# Mutating an antibody Fv against V-type ATP synthase subunit D

Target, subunit D (atpD) of *Coprothermobacter proteolyticus*: MASTVSPNRMTLLALKRRYTISKRGLKLLKDKLEAMVKAFRDLYTEFDRERRYIEELMEAFVELLNQYESETSPAVRDRIRSMQLFQVEYELSTRMVFNIKVPFLDVSLKRMDIPDLYLQTGPAFYKALSVYEELLPHLLKLASLRNALHMMSVEIEKTRRRSNALEYNVVPELERTIKWVQQYLDEMERSQTVRIMKVKSMLEKERGNA

Starting Fv: VH: QVELVQSGAEVKKPGESLKISCKGSGYRFTSYWIGWVRQAPGKGLEWMGFIYPGDSNTRYSPSFQGQVTISADKSISTAYLQWSSLKASDTAMYYCARETHTIYPEAEAYWYFDYWGQGTLVTVSS VL: DIALTQPASVSGSPGQSITISCTGTSRDVGGYKYVNWYQQHPGKAPKLMIYEVSNRPSGVSNRFSGSKSGNTASLTISGLQAEDEADYYCSSYWSRLNAYVFGGGTKLTVL

The predicted pose of the binder on its target:
Amino acid sequence: MASTVSPNRMTLLALKRRYTISKRGLKLLKDKLEAMVKAFRDLYTEFDRERRYIEELMEAFVELLNQYESETSPAVRDRIRSMQLFQVEYELSTRMVFNIKVPFLDVSLKRMDIPDLYLQTGPAFYKALSVYEELLPHLLKLASLRNALHMMSVEIEKTRRRSNALEYNVVPELERTIKWVQQYLDEMERSQTVRIMKVKSMLEKERGNA
Amino acid sequence: QVELVQSGAEVKKPGESLKISCKGSGYRFTSYWIGWVRQAPGKGLEWMGFIYPGDSNTRYSPSFQGQVTISADKSISTAYLQWSSLKASDTAMYYCARETHTIYPEAEAYWYFDYWGQGTLVTVSS
Amino acid sequence: DIALTQPASVSGSPGQSITISCTGTSRDVGGYKYVNWYQQHPGKAPKLMIYEVSNRPSGVSNRFSGSKSGNTASLTISGLQAEDEADYYCSSYWSRLNAYVFGGGTKLTVL
């Protein structure tokens, strides 16, 4: 790299400008990376809270399903399996997480009105429906959060690679090249000074002889 | 190089206030959580809480909530641990530590303390 | 409640391998996933020896290794040396709570 660079004042100025721009770019990438990691941790905390809550709901739901099976005949259970118990309403939205647009699926459930079902089931069935009504939207939120974490982790890795390339490759190479060009120009200036002093000494000798 | 330098040992009486410090250098102070860890004489390590100096977001262990105050002054890269009224049971070595991370593209993330201060011995005797 | 249980002490002779265990009491998967190990010599600050269950920081001897199986993490020291005599702590980070817990510590004695 340095051996392909012409050592002159214009080249030195261009290299110094590139160095300054690269150092500013590195600082900006490091600032961005650190902010992204902070936002990622906050989102991860939200994800883990949702997961814990879902685990609690799932435990309750499984218990209620066990009670429902003990309260309800196989024939009624088979009939219920063929029914549409909920109408699913959804909306796709976006949420900004550190300048990344992340899709979120917002879901709500509307319970269908089914006459005579009260007469064929016990209380555990209705409690299970209530828990499921809450469970499904939270499961979909968890999926959205997991996707958001994935999207952020990819961007964090990309930003880290760009930062490392500037810090460990680009900036050091510019420093070496600038140093080489500066040393070359300093040597040229010193050589020119010696020649001028020699000419001046020769001219003073001629005047003194005169 | 990353360095955490804590304030010197303190000898205090019960009821006195105290503020000890932890100065971070060699890295961008505002971008890493700083934790405080207590070690009573002859006992193990106890996490007390964290601060993120960039926005002063603070998290306390339930065991220490309301008993200490964690703060930071980002202009001088310093975190603080503070008691309004010391008890004899506060006699311990107190460490600060910097938390760092590794984040993988599959959204796997790990957090751990990579650098520790030298410790500040606080002795509270009646 | 998350707690990490370590044996109070372990001992070994120079050149031997020893293992220190760290067992979680909670079923919270997030809490156990982030097990780290710290070494502390008397009067000194703790030093990170193992992070991410099994990774070594730069400057830590390859004699130190970490692993986990089920709800138990292990620190193994091979080729035991006199300078390994210290207290060893495991720790776990709970992402949900943004909080840490430390094990009770294990005193390693080199005979």

The site covered two helical stretches of the target, K27 to R52 and R146 to R160. Heavy CDR-H3 lay against both, CDR-H1 and CDR-H2 faced the target's charged D31, E34 and K38, and light CDR-L3 ran from target R41 to R52.

Antibody residues are labelled heavy or light and numbered sequentially along each chain. Each step mutated the template, the best design up to that point. None of these antibodies was made or assayed; all structures and binding effects were predicted.

## 1. Heavy D55E

Heavy D55, in CDR-H2, formed a salt bridge with target K38. Much weaker binding was computed for D55E, and the template kept aspartate. The mutant could not be placed reliably on the target. Since the charge was conserved, the extra methylene may have spoiled the salt bridge's geometry.

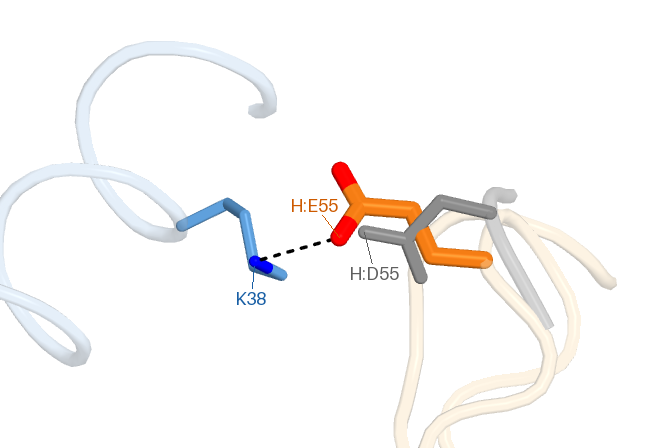
Heavy D55E near target K38, with the old side chain gray, the new one orange and target residues blue. Only one of the repeated predictions is pictured each time, with dashes for its possible hydrogen bonds; the discussion ignores those that don't recur across predictions.

## 2. Light R96N

Light R96, in CDR-L3, lay against target D48, R49 and R52, with a backbone hydrogen bond to D48. When introduced, R96N improved predicted binding and entered the template. The asparagine retained the D48 contacts and added a backbone hydrogen bond to target R49. Removing a positive charge beside target R52 probably relieved repulsion.

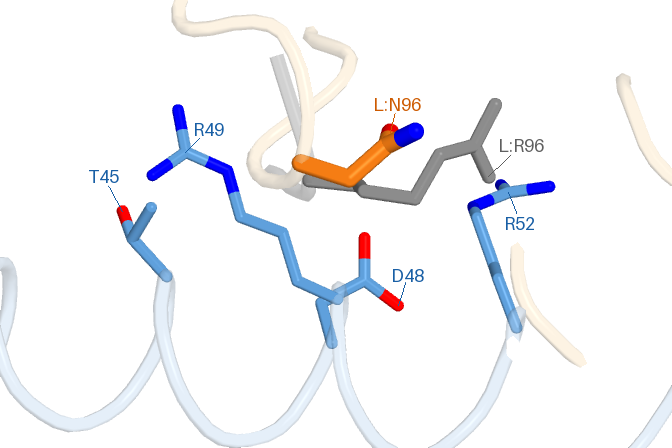
Light R96N with target T45, D48, R49 and R52.

## 3. Heavy E106S

Heavy E106, in CDR-H3, made a backbone hydrogen bond to target R146. The E106S change seemed to hurt modelled binding severely and was discarded. No dependable binding arrangement emerged. A backbone contact alone did not explain this sensitivity, but negative charge near target R146 may have mattered.

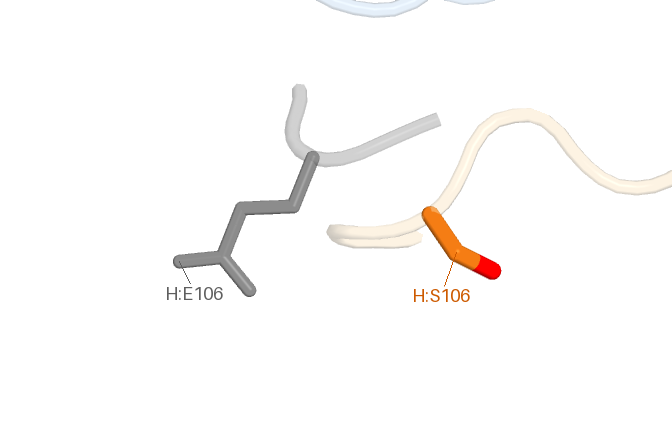
Heavy E106S, with the old binder superimposed on the new pose and no target residue near enough to draw.

## 4. Heavy Y52Q

Heavy Y52, in CDR-H2, hydrogen-bonded to target E34 and rested against K38. Binding was computed to be weaker with Y52Q, so tyrosine stayed. The antibody sat differently, with the glutamine against target N164. The aromatic ring had presumably helped fix the original position by covering the lysine's aliphatic stem.

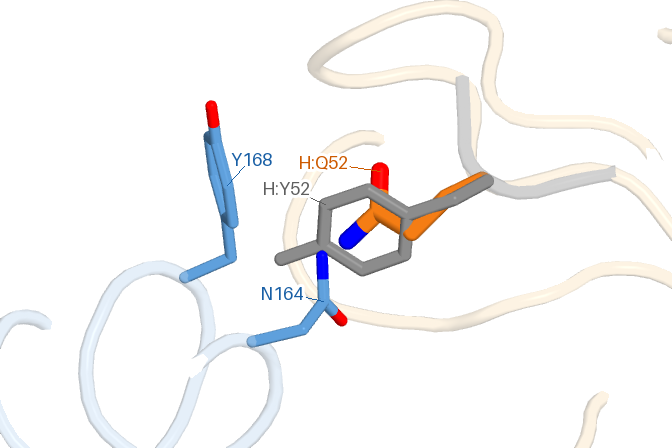
Heavy Y52Q with target N164 and Y168, the old binder overlaid on the new pose.

## 5. Heavy P105T

Heavy P105, in CDR-H3, made backbone hydrogen bonds to target H150 and S153 and touched E157. Introducing P105T impaired predicted binding, and it was not kept. Threonine only grazed target F40 and S153. Heavy E106 gained a salt bridge to target R146, but heavy R28 and S31 lost their bonds to target E34. Proline's rigid ring likely held the loop in shape for backbone bonding.

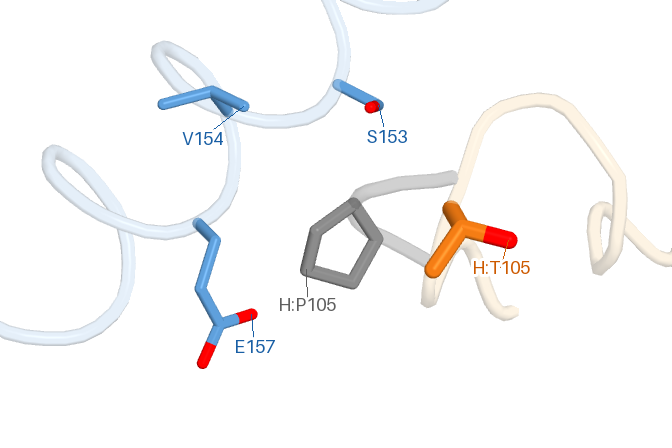
Heavy P105T with target S153, V154 and E157.

## 6. Heavy E106D

Heavy E106 still met target R146 through a backbone hydrogen bond. The E106D change seemed to help predicted binding and joined the template. Aspartate made the same bond, leaving the gain without an obvious local cause. The shorter acid may have fitted better while preserving the charge that serine lacked. Elsewhere, heavy R28 no longer sat near the like charge of target K27.

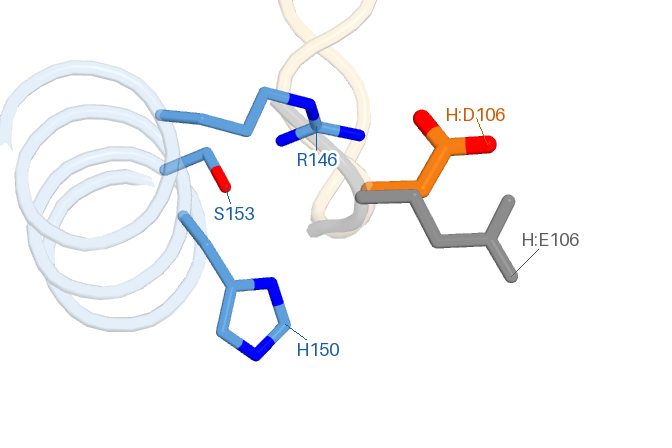
Heavy E106D with target R146, H150 and S153.

## 7. Heavy T30Y

In this template, heavy T30 of CDR-H1 hydrogen-bonded to target E34. Computed binding for T30Y was probably weaker, and threonine remained. Tyrosine merely brushed target D31 and E34. Light Y32 gained contacts with target R51 and E55, while heavy H101 lost its bond to target R160. The ring may have been too bulky to reproduce threonine's close polar contact.

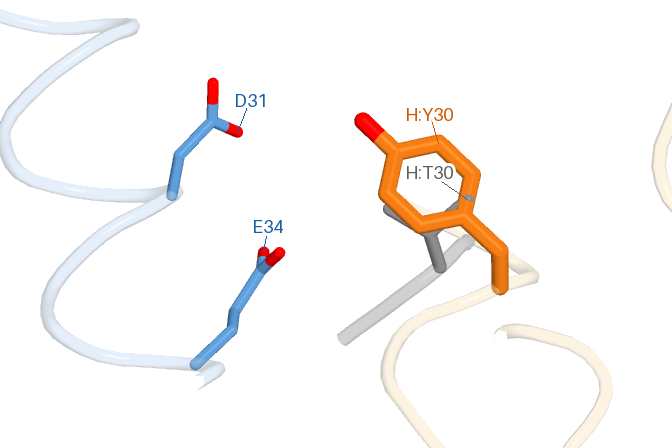
Heavy T30Y with target D31 and E34.

## 8. Heavy H101I

Heavy H101, in CDR-H3, lay against target V37 and hydrogen-bonded to R160. When introduced, H101I had little effect on predicted binding, and the template stood. Isoleucine made only glancing contact with target V37 and F40. Gains elsewhere, including a salt bridge from heavy E108 to target R146, may have offset the lost interactions.

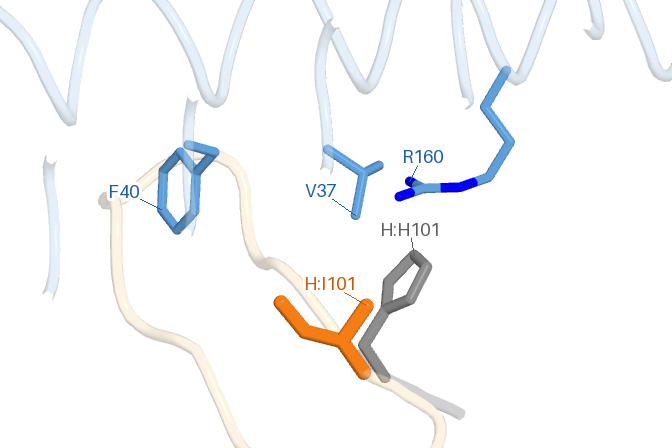
Heavy H101I with target V37, F40 and R160.

## 9. Heavy H101Y

The same histidine, touching target V37 and R160, was next replaced by tyrosine. H101Y appeared to help modelled binding and was carried forward. Tyrosine packed against target V37 without bonding to R160, and heavy R28 gained a hydrogen bond to the backbone of target K30. A larger aromatic ring plausibly covered the hydrophobic valine better than histidine or isoleucine did.

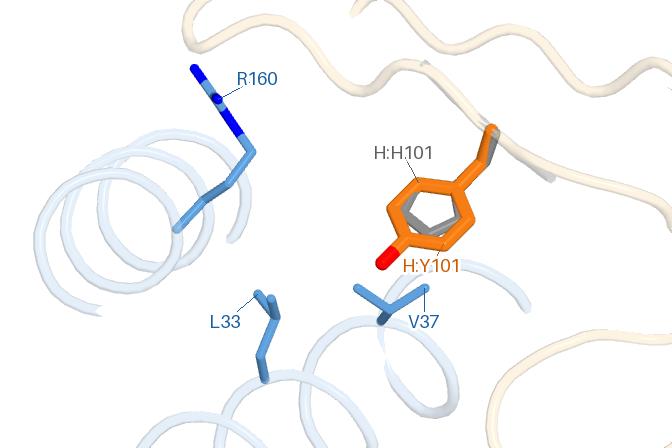
Heavy H101Y with target L33, V37 and R160.

## 10. Heavy D106E

Heavy D106, with its backbone hydrogen bond to target R146, was returned to glutamate. Weaker binding was computed for D106E, so aspartate stayed. The bond persisted, but heavy R28 again approached target K27, and light D28 neared target E56, both like-charge pairings. In agreement with step 6, the longer acid may have seated the antibody less favorably.

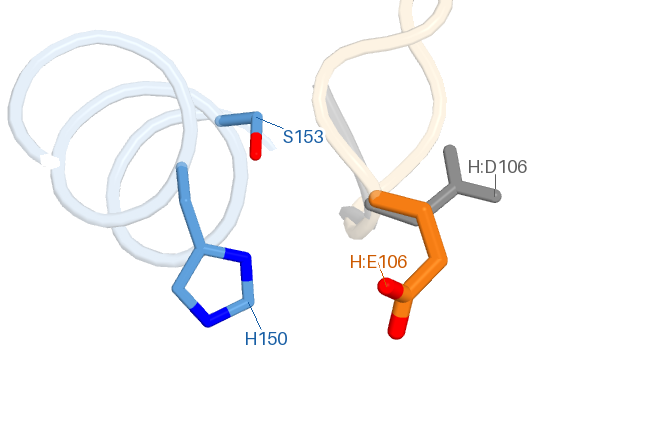
Heavy D106E with target H150 and S153.

## 11. Heavy F50Q

Heavy F50, in CDR-H2, scarcely reached target R41. Introducing F50Q left predicted binding about the same, and it was not adopted. Glutamine was likewise marginal to target R41, while contacts elsewhere were traded between the chains. Neither side chain appeared to contribute much directly.

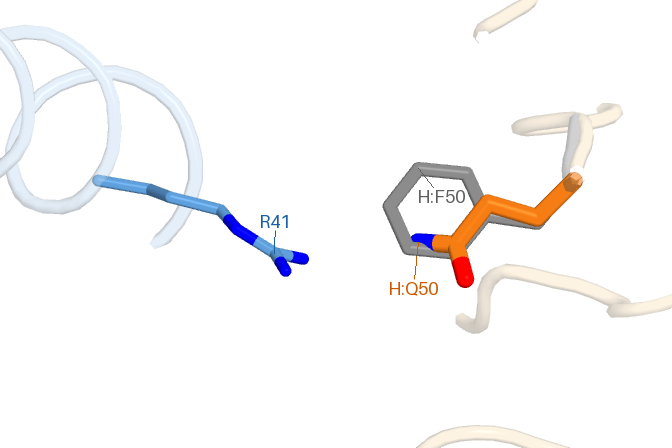
Heavy F50Q with target R41.

## 12. Light W94N

Light W94, in CDR-L3, rested against target R52. The W94N change seemed to hurt predicted binding and was set aside. Asparagine found no lasting contact, and light S95 lost its backbone hydrogen bond to target T45. A small neutral amide probably could not replace the broad ring face that tryptophan offered the arginine.

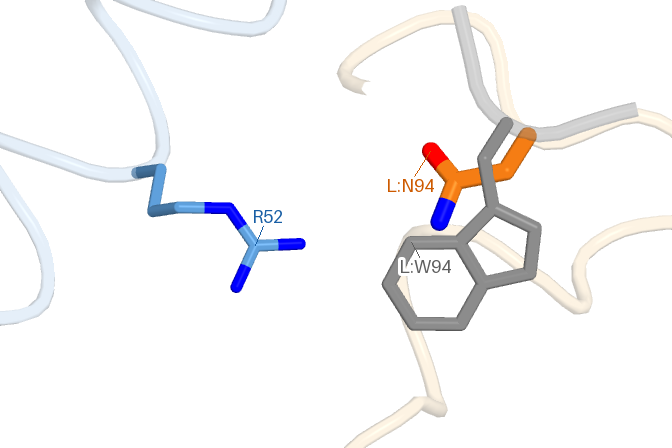
Light W94N with target R52.

## 13. Light W94D

The same tryptophan beside target R52 was then changed to aspartate. Essentially unaltered binding was computed for W94D, and the template kept tryptophan. Aspartate formed a salt bridge with target R52 but lay near the negative D48, and light N96 shifted a hydrogen bond from target R52 to R49. Charge pairing, unavailable to asparagine, apparently compensated for the missing ring.

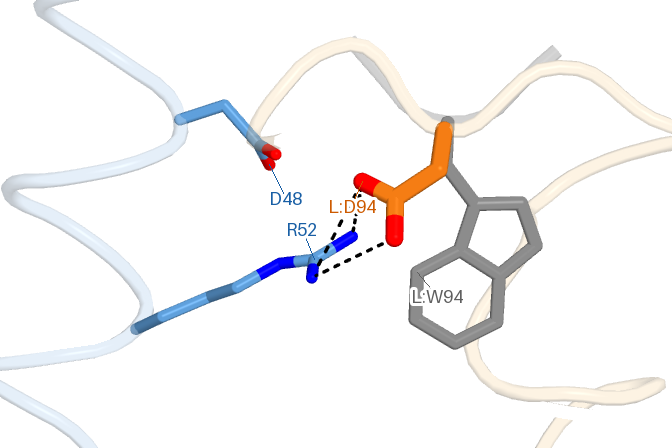
Light W94D with target D48 and R52.

## 14. Heavy R28S

Heavy R28, in CDR-H1, formed salt bridges with target D31 and E34 and hydrogen-bonded to the K30 backbone. When introduced, R28S greatly impaired predicted binding, and arginine was retained. The mutant had no well-defined position on the target. Serine presumably lacked both the reach and the charge to hold this acidic patch.

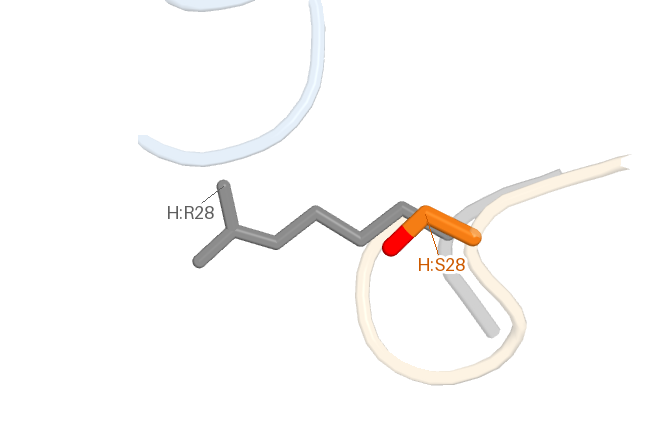
Heavy R28S, with the old binder overlaid on the new pose and no target residue within drawing range.

## The final design and what the target favored

The best design carried heavy H101Y/E106D and light R96N, and was predicted to bind far better than the start.

Final Fv: VH: QVELVQSGAEVKKPGESLKISCKGSGYRFTSYWIGWVRQAPGKGLEWMGFIYPGDSNTRYSPSFQGQVTISADKSISTAYLQWSSLKASDTAMYYCARETYTIYPDAEAYWYFDYWGQGTLVTVSS VL: DIALTQPASVSGSPGQSITISCTGTSRDVGGYKYVNWYQQHPGKAPKLMIYEVSNRPSGVSNRFSGSKSGNTASLTISGLQAEDEADYYCSSYWSNLNAYVFGGGTKLTVL

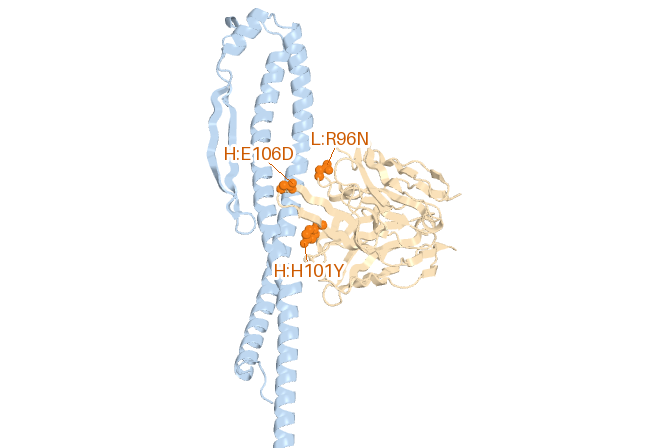
The final complex, with the target pale blue, the binder pale orange and the side chains of heavy H101Y/E106D and light R96N as orange spheres.

Around target D31, E34 and K38, the predictions favored complementary charges of suitable length: a long basic side chain at heavy 28 and a short acid at heavy 55, supported by tyrosine at heavy 52. Target R41 was held by heavy W33, E99 and W111 and light Y93, although these were never varied.

In CDR-H3, they favored tyrosine at heavy 101 against target V37, proline at heavy 105 beside target H150 and S153, and an acid, preferably aspartate, at heavy 106 near target R146. Heavy I103, A107 and A109, also unvaried, supplied hydrophobic packing.

Near target R49 and R52, they favored neutral asparagine at light 96, and either tryptophan or aspartate at light 94.

The predictions argued against positive charge at light 96, serine at heavy 28 or 106, longer acids at heavy 55 or 106, and neutral amides at heavy 52 or light 94. Threonine at heavy 105 was also disfavored, as, less certainly, was a bulky ring at heavy 30.